The target is a low-complexity protein from Cyanophyceae.

Target sequence: MSVSKPLLKNGEILELYATGVRDFTGYELYIGGDIYCVSLIPDLSGVKFSGLDLSDSYMENFNLSRANLSRTVFNSVCLDGANLSGANLSGAILVRASLYRVDLTGAALTNANLRSAEIVNSNLTNTNLTGANIECTWLEGNIYQNTIWTDGSIRND

Starting binder sequence: MSPEAQALFDKIYAINAEIREIRDRRRRNGGNSEADLDRYDALRVEKHEARTELMQRHGFPSEQLPR

Here is the predicted structure of the unmutated complex.
């Protein structure tokens, strides 16, 4: 029999975060639209979600600054308006993810899979994309300042 | 606004509505069918083309275009 993780939903996640918990890797997370009934800008800065599958989550406008999101699965997730500044997204799976108007300043996206993702009108200042897969990724209107590109070169546009 | 530009805006709005429907199905069903993923990919190409035409031929900056 597989071991099931306890499930946290919406406001339960924010309640536990408010007590000081940051490592959520022992949970299964359900993040639905009802989370916005608790907070219009859910603040989960510094959380550890590494390795979790959050593909069907509602994550618009989330504060995930400095979060550990390494190897997190975000397939087809909407992260529009999110603050991902300083976040560790190394090895994250962002296939078909939506990232409009996202703060990625200082974020690590090394070896992330961004295939078919949309990154539009977003800030990639000091962002590290070394080894990231950007095949078919839609890139439009972004800020590139000291951005480490997929081949390790520096991009300034 | 020219009728050609307005038609491109309307196309983007319709595409976004269909993309939202595909995302809603994914959430309800715990995943997407292969057909939904293929449609999603095609819609994104159509949206990109419409946005590009608005930027290049009609002078709209990216930040003025719909998501």
């Amino acid at each position: 029999m597989s071991v099931s993780k306890p499930l946290l939903k919406n406001g339960e996640i924010l309640e536990l975060y408010a007590t000081g918990v940051r490592d959520f890797t022992g949970y299964e997370l359900y993040i639905g639209g009802d989370i916005y009934c608790v907070s219009l800008i859910p603040d989960l800065s510094g959380v550890k979600f590494s390795g979790l599958d959050l593909s069907d989550s509602y994550m618009e406008n989330f504060n995930l600054s400095r979060a550990n999101l390494s190897r997190t699965v975000f397939n087809s997730v909407c992260l529009d308006g999110a603050n991902l500044s300083g976040a560790n997204l190394s090895g994250a799976i962002l296939v078909r993810a939506s990232l409009y108007r996202v703060d990625l300043t200082g974020a690590a996206l090394t070896n992330a899979n961004l295939r078919s993702a949309e990154i539009v009108n977003s800030n990639l200042t000091n962002t590290n994309l070394t080894g990231a897969n950007i095949e078919c990724t839609w890139l439009e209107g972004n800020i590139y300042q000291n951005t480490i590109w997929t081949d390790g070169s520096i991009r300034n546009d | 606004m020219s009728p050609e530009a307005q038609a491109l805006f309307d196309k983007i709005y319709a595409i976004n509505a269909e993309i939202r429907e595909i995302r809603d199905r994914r959430r309800r069903n715990g995943g997407n069918s292969e057909a939904d993923l293929d449609r999603y990919d095609a819609l994104r190409v159509e949206k990109h083309e419409a946005r590009t035409e608005l930027m290049q031929r009609h002078g709209f900056p990216s930040e003025q275009l719909p998501r």

All structures and changes in binding described here are computational predictions, and none has been confirmed by measurement.

The first candidate changes Arg44 to Leu in helix 2 of the starting binder and is expected to weaken the complex. Arg44 forms a salt bridge with target Glu118 and hydrogen bonds to the backbone of target Ser116 and Ala117. A leucine side chain can do neither, which probably explains the loss. The starting design remains the current lead, on which each candidate is built.

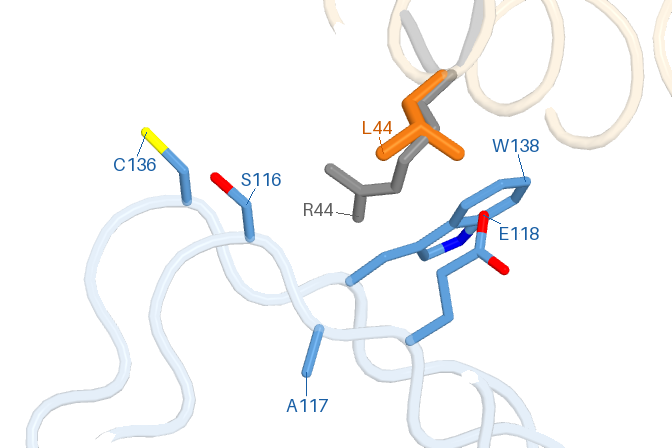
Arg44 to Leu overlaid on the lead's pose, with the old side chain gray, the new one orange and target residues, including Ser116 and Glu118, blue. Throughout, dashed lines are the polar contacts of just the one model drawn; the text counts only contacts that most of the models share.

The next candidate combines Tyr40 to Gln, Arg44 to Leu and Arg67 to Ala. According to the structural model, it decreases binding. In the lead, Tyr40 touches target Arg96, and the terminal Arg67 pairs with target Glu60 and Asp80. The candidate cannot be placed reliably on the target, and Leu44, unfavorable alone, may be enough to account for the result.

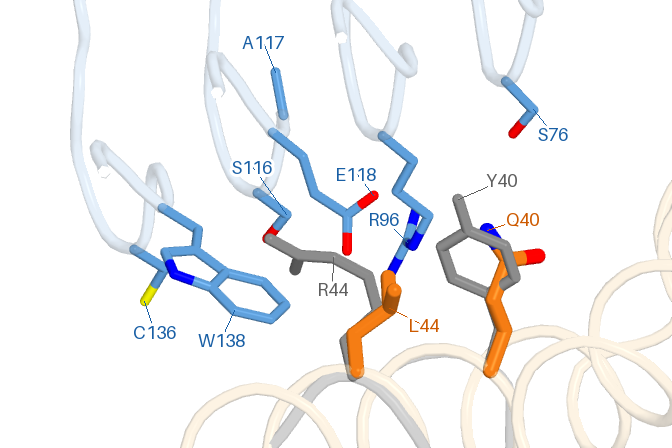
Arg44 to Leu and Tyr40 to Gln overlaid near target Arg96 and Glu118.

With Tyr40 to Gln alone, predicted affinity is reduced. This helix 2 tyrosine rests against target Arg96 and hydrogen bonds to its backbone. In the starting sequence, the smaller glutamine may give up those contacts without adequate compensation.

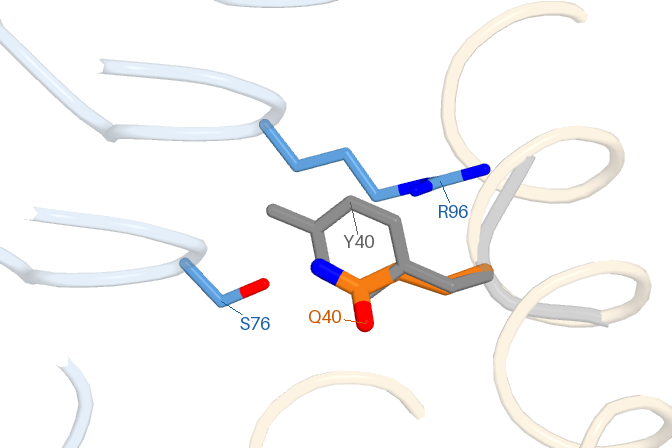
Tyr40 to Gln overlaid near target Ser76 and Arg96.

Together, Tyr40 to Phe, Arg44 to Leu and Arg67 to Ala are predicted to make the design bind worse. Phenylalanine keeps the ring but lacks the hydroxyl that bonds to the backbone of target Arg96. Its effect cannot be separated from the removal of the arginines and their salt bridges.

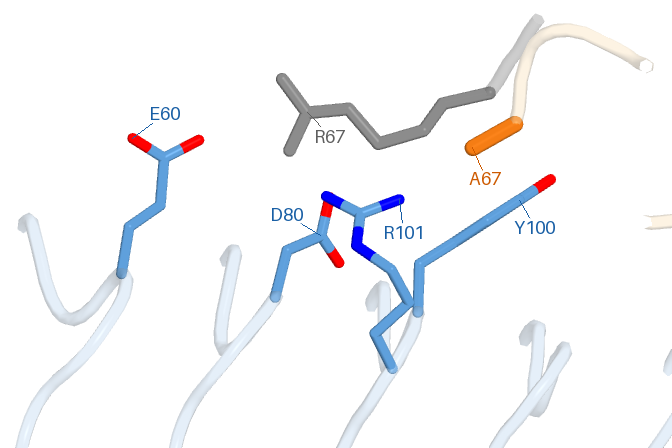
Arg67 to Ala overlaid near target Glu60, Asp80, Tyr100 and Arg101.

For Arg23 to Asn, His48 to Val and Arg51 to Tyr, the model estimates diminished binding. Arg23, in helix 1, only grazes the target. In helix 2, His48 hydrogen bonds to target Trp138, while Arg51 lies against that ring and pairs with target Glu140. Valine offers no side-chain hydrogen bond and tyrosine no positive charge, so either could contribute.

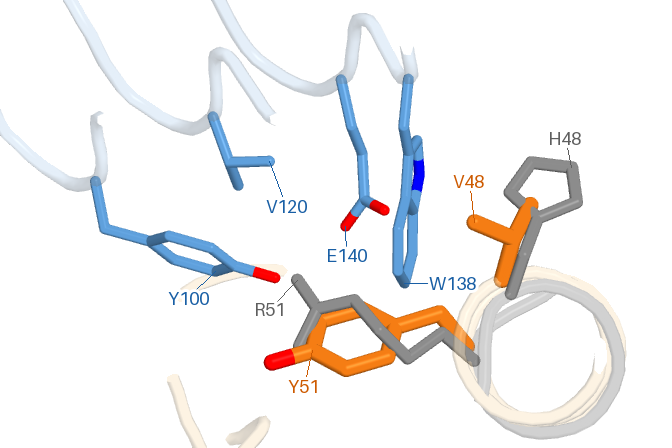
Arg51 to Tyr and His48 to Val overlaid near target Trp138 and Glu140.

Arg26 to Gln, Arg44 to Leu and Ser62 to Ala give a computed decline in affinity from the current lead. Besides the Arg44 interactions, this set removes the helix 1 charge that pairs with target Asp56 and the hydroxyl of a loop serine that bonds to target Asn121 and Glu140. Their individual costs are unresolved.

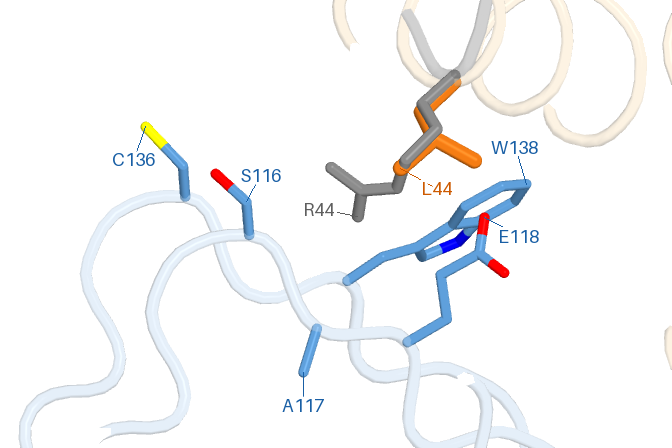
Arg44 to Leu overlaid near target Ser116, Ala117 and Glu118.

Lys47 to His, in helix 2, is expected to weaken the complex. The flexible lysine lies along target Trp138. A shorter, stiffer and mostly neutral histidine may fit that surface less well, although no dependable structure is available to show this.

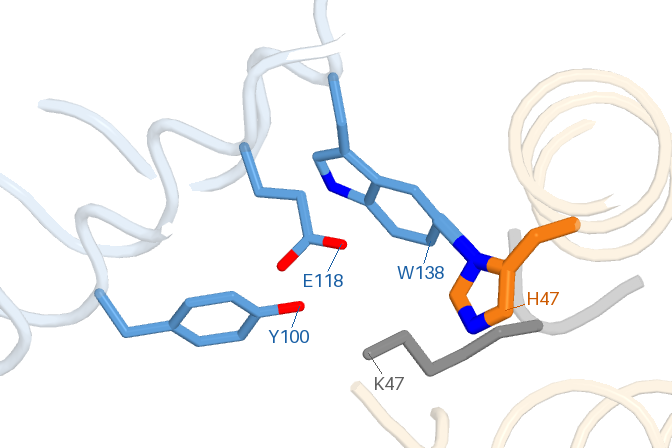
Lys47 to His beside target Tyr100, Glu118 and Trp138.

According to the structural model, Arg27 to Phe decreases binding. From helix 1, Arg27 contacts target Asp56 and Tyr58 and hydrogen bonds to the Asp56 backbone. Phenylalanine could in principle stack on the tyrosine, but the result suggests that a ring does not make up for the polar interaction.

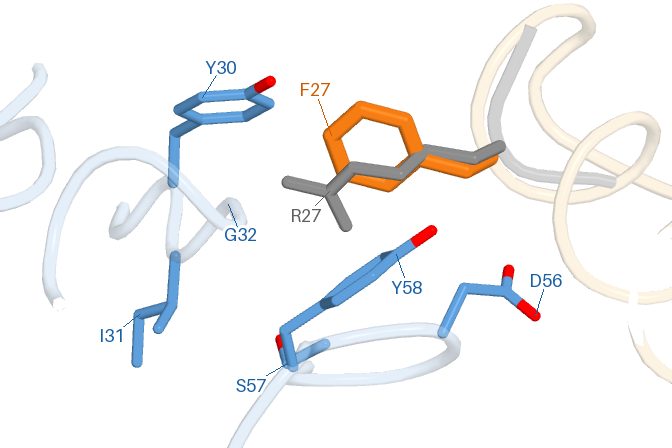
Arg27 to Phe beside target Tyr30, Asp56 and Tyr58.

After Glu63 to Tyr, in the binder's C-terminal loop, predicted affinity is reduced. Glu63 makes only marginal contact with target Asn121 and the candidate's placement is uncertain, so the contacts do not explain this result.

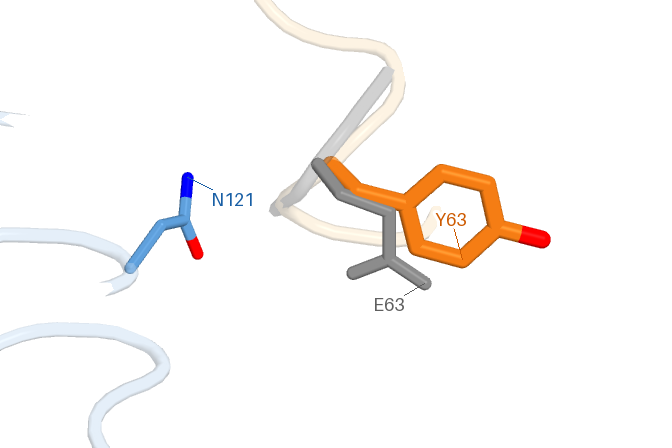
Glu63 to Tyr overlaid near target Asn121.

Arg26 to Gly, Asn32 to Ser and Arg67 to Ala are predicted to make the design bind far better, and this candidate becomes the current lead. Gly26 gives up the salt bridge to target Asp56, which it and the loop residue Ser32 only brush. Ala67 loses the salt bridges to target Glu60 and Asp80, but stays against target Tyr100, keeps its backbone hydrogen bond there, and no longer puts a positive charge near target Arg101.

Elsewhere, binder Arg23 settles against target Asp56 and Tyr58 and bonds to the backbone of target Ser76, while binder His48 loses its hydrogen bond to target Trp138. Relief of charge repulsion and closer engagement of Arg23 plausibly outweigh the losses, but no single mutation can be credited. All three are carried forward.

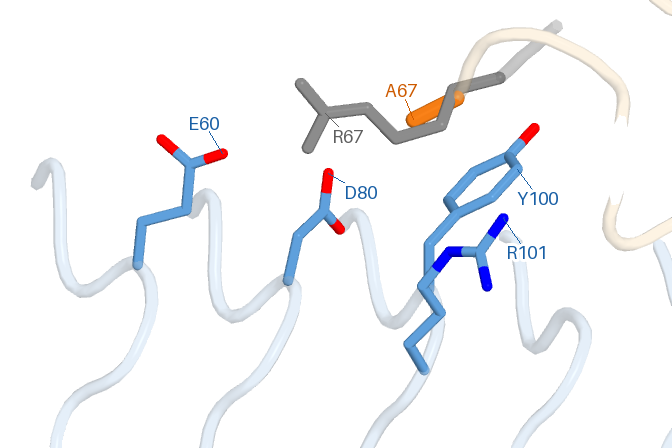
Arg67 to Ala beside target Glu60, Asp80, Tyr100 and Arg101.

On this lead, the model estimates that Arg44 to Leu greatly diminishes binding. Arg44 here contacts target Ser116 and Glu118 and still bonds to the Ser116 backbone. That it matters even without the earlier salt bridge suggests that its reach and hydrogen bonding are important.

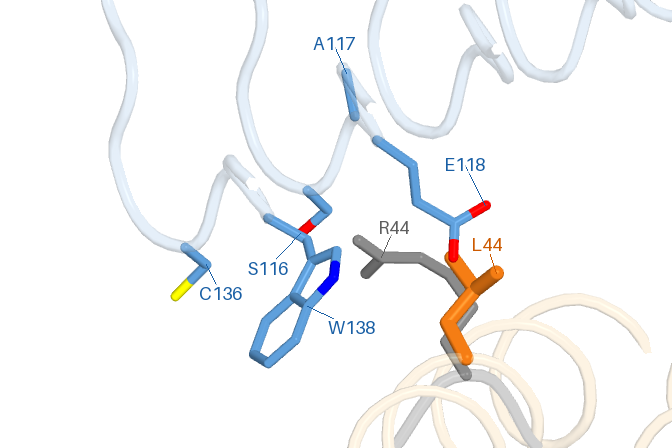
Arg44 to Leu overlaid near target Ser116, Glu118 and Trp138.

Arg23 to Lys, Leu65 to Ile and Ala67 to Glu produce a steep decline in computed affinity. Lysine may not reproduce the broad contact of Arg23 with target Asp56, Tyr58, Ser76 and Cys78, and Glu67 could be repelled by target Glu60 and Asp80. Binder Leu65 has no persistent target contact. Which mutation dominates is unknown.

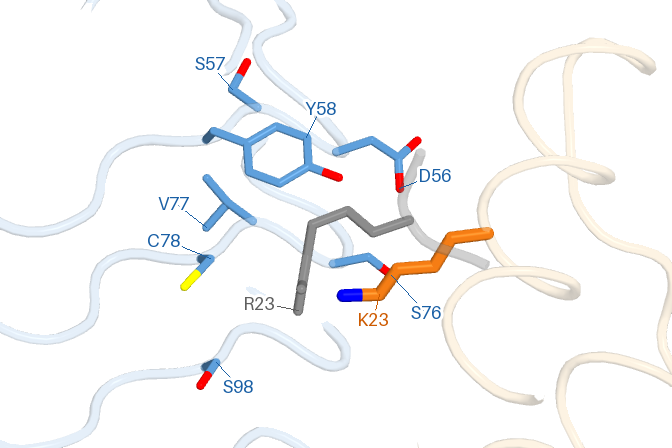
Arg23 to Lys beside target Asp56, Tyr58, Ser76 and Cys78.

Lys11 to Arg, Tyr40 to Phe and Arg44 to Leu are expected to weaken the complex severely. Lys11, in helix 1, does not steadily engage the target, and Phe40 cannot keep the hydroxyl bond to target Arg96. Leu44 alone causes a large predicted loss, so little can be concluded about the other two.

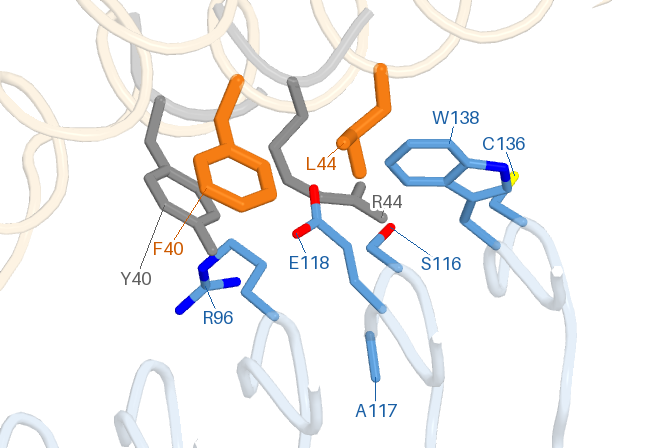
Arg44 to Leu and Tyr40 to Phe beside target Arg96, Ser116 and Glu118.

According to the structural model, Arg51 to Ile sharply decreases binding. Arg51 forms a salt bridge with target Glu140, and a short, branched hydrocarbon presumably leaves that carboxylate without its charged partner.

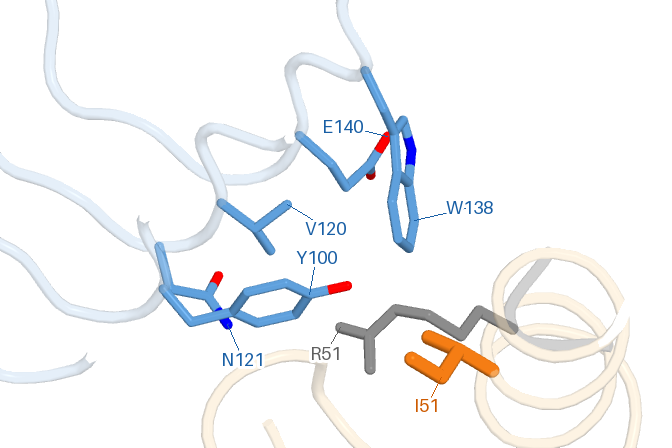
Arg51 to Ile beside target Val120, Trp138 and Glu140.

After Arg20 to Lys, Arg27 to Tyr and Arg44 to Trp, predicted affinity is greatly reduced. Arg20, in helix 1, bonds to target Tyr58 through its backbone, which lysine could also do. Arg27 now lies against target Tyr30, Gly32 and Tyr58, bonding to Tyr30 and the backbone of target Asp56. Bulky rings at binder positions 27 and 44 seem the likelier causes, though neither mutation is tested alone.

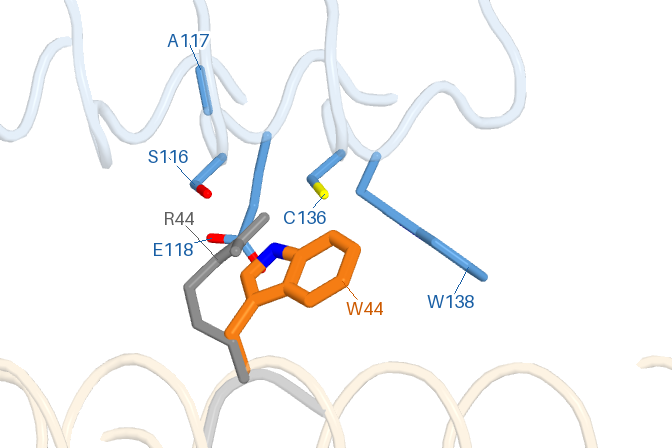
Arg44 to Trp overlaid near target Ser116, Glu118 and Trp138.

Arg44 to Met, Arg51 to Lys and Met55 to Arg, all in helix 2, are predicted to make the design bind far worse. Methionine cannot replace the arginine's hydrogen bond to target Ser116. The other mutations alter both the salt bridge and the packing at target Glu140, perhaps crowding positive charges there, but their effects cannot be separated.

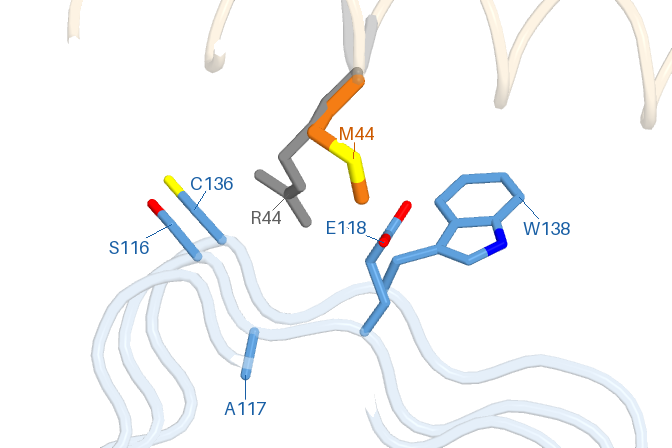
Arg44 to Met overlaid near target Ser116 and Glu118.

The model estimates that Arg51 to Trp greatly diminishes binding. Like isoleucine, tryptophan cannot form a salt bridge with target Glu140. Two hydrophobic residues of very different size faring alike points to charge as the likely requirement.

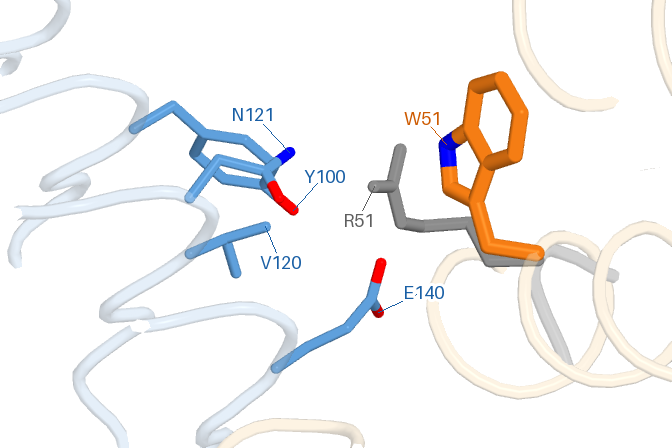
Arg51 to Trp beside target Tyr100, Val120 and Glu140.

Tyr40 to Gln, now applied to the current lead, gives a computed improvement in affinity and is carried forward. Gln40 trades the tyrosine's contacts with target Arg96 for a hydrogen bond to target Ser76. Binder Arg20 gains packing against target Tyr58 and a salt bridge with target Glu60, while binder Arg23 and Arg44 no longer rest on target Asp56 and Ser116, respectively. Since this mutation is unfavorable in the starting design, its benefit appears to depend on the mutations already adopted, perhaps through the seating of helix 1.

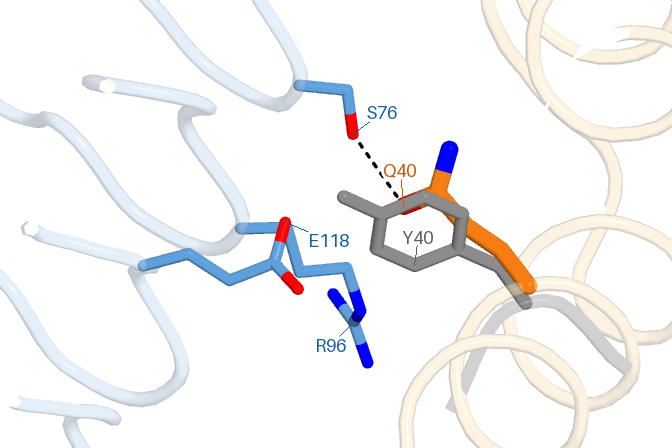
Tyr40 to Gln beside target Ser76, Arg96 and Glu118.

Leu37 to Tyr, in helix 2, is expected to weaken the complex and is not kept. Both side chains lie against target Arg96, but with tyrosine, binder Arg20 loses its salt bridge to target Glu60 and binder Arg27 loses contact with target Gly32. The larger ring may shift the binder enough to loosen helix 1.

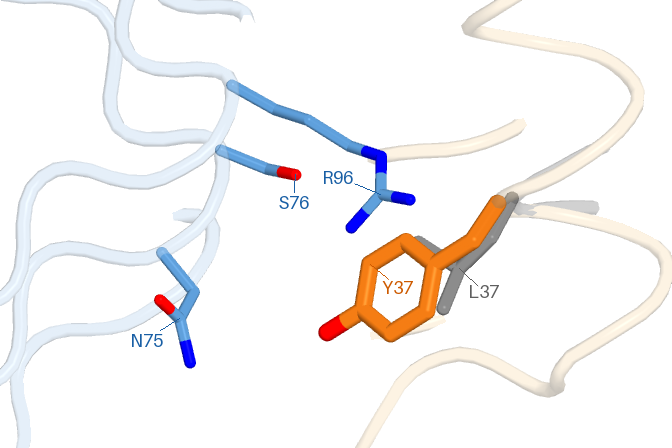
Leu37 to Tyr beside target Asn75, Ser76 and Arg96.

The best design in the series carries Arg26 to Gly, Asn32 to Ser, Tyr40 to Gln and Arg67 to Ala. It is predicted to bind far better than the start, with a confidently modelled interface.

Final binder sequence: MSPEAQALFDKIYAINAEIREIRDRGRRNGGSSEADLDRQDALRVEKHEARTELMQRHGFPSEQLPA

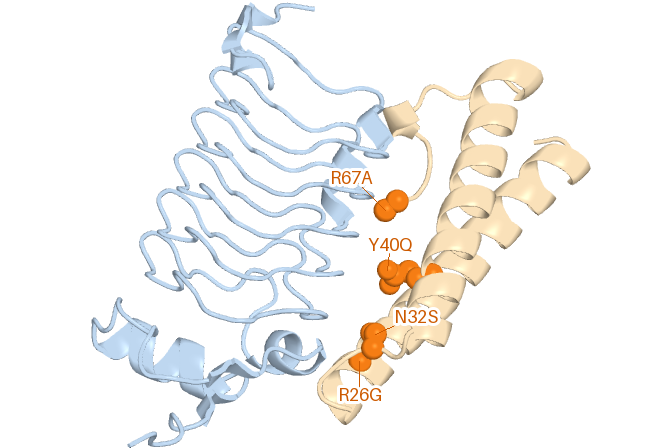
The final complex, with the target pale blue, the binder pale orange and side chains that differ from the start as orange spheres.

The predictions favor a binder that meets this target's acidic and aromatic residues with long, hydrogen-bonding side chains. On helix 1, Arg20, Arg23, Asp24 and Arg27 surround target Tyr58, with Arg20 also reaching target Glu60 and Arg27 target Tyr30. On helix 2, Leu37 and Asp41 engage target Arg96, while Arg44, Lys47 and His48 gather around target Glu118. Binder Arg51, Met55 and Ser62 meet target Glu140.

Single mutations support arginine most strongly at binder positions 44 and 51, and also support Arg27, Leu37, Lys47 and Glu63. The small residues Gly26, Ser32 and Ala67 are favored as a group, and Gln40, bonding to target Ser76, is favored only in their company. The predictions argue against hydrophobic or aromatic replacements at binder positions 27, 44 and 51, against tyrosine at 37, and against assuming that every modelled salt bridge must be kept.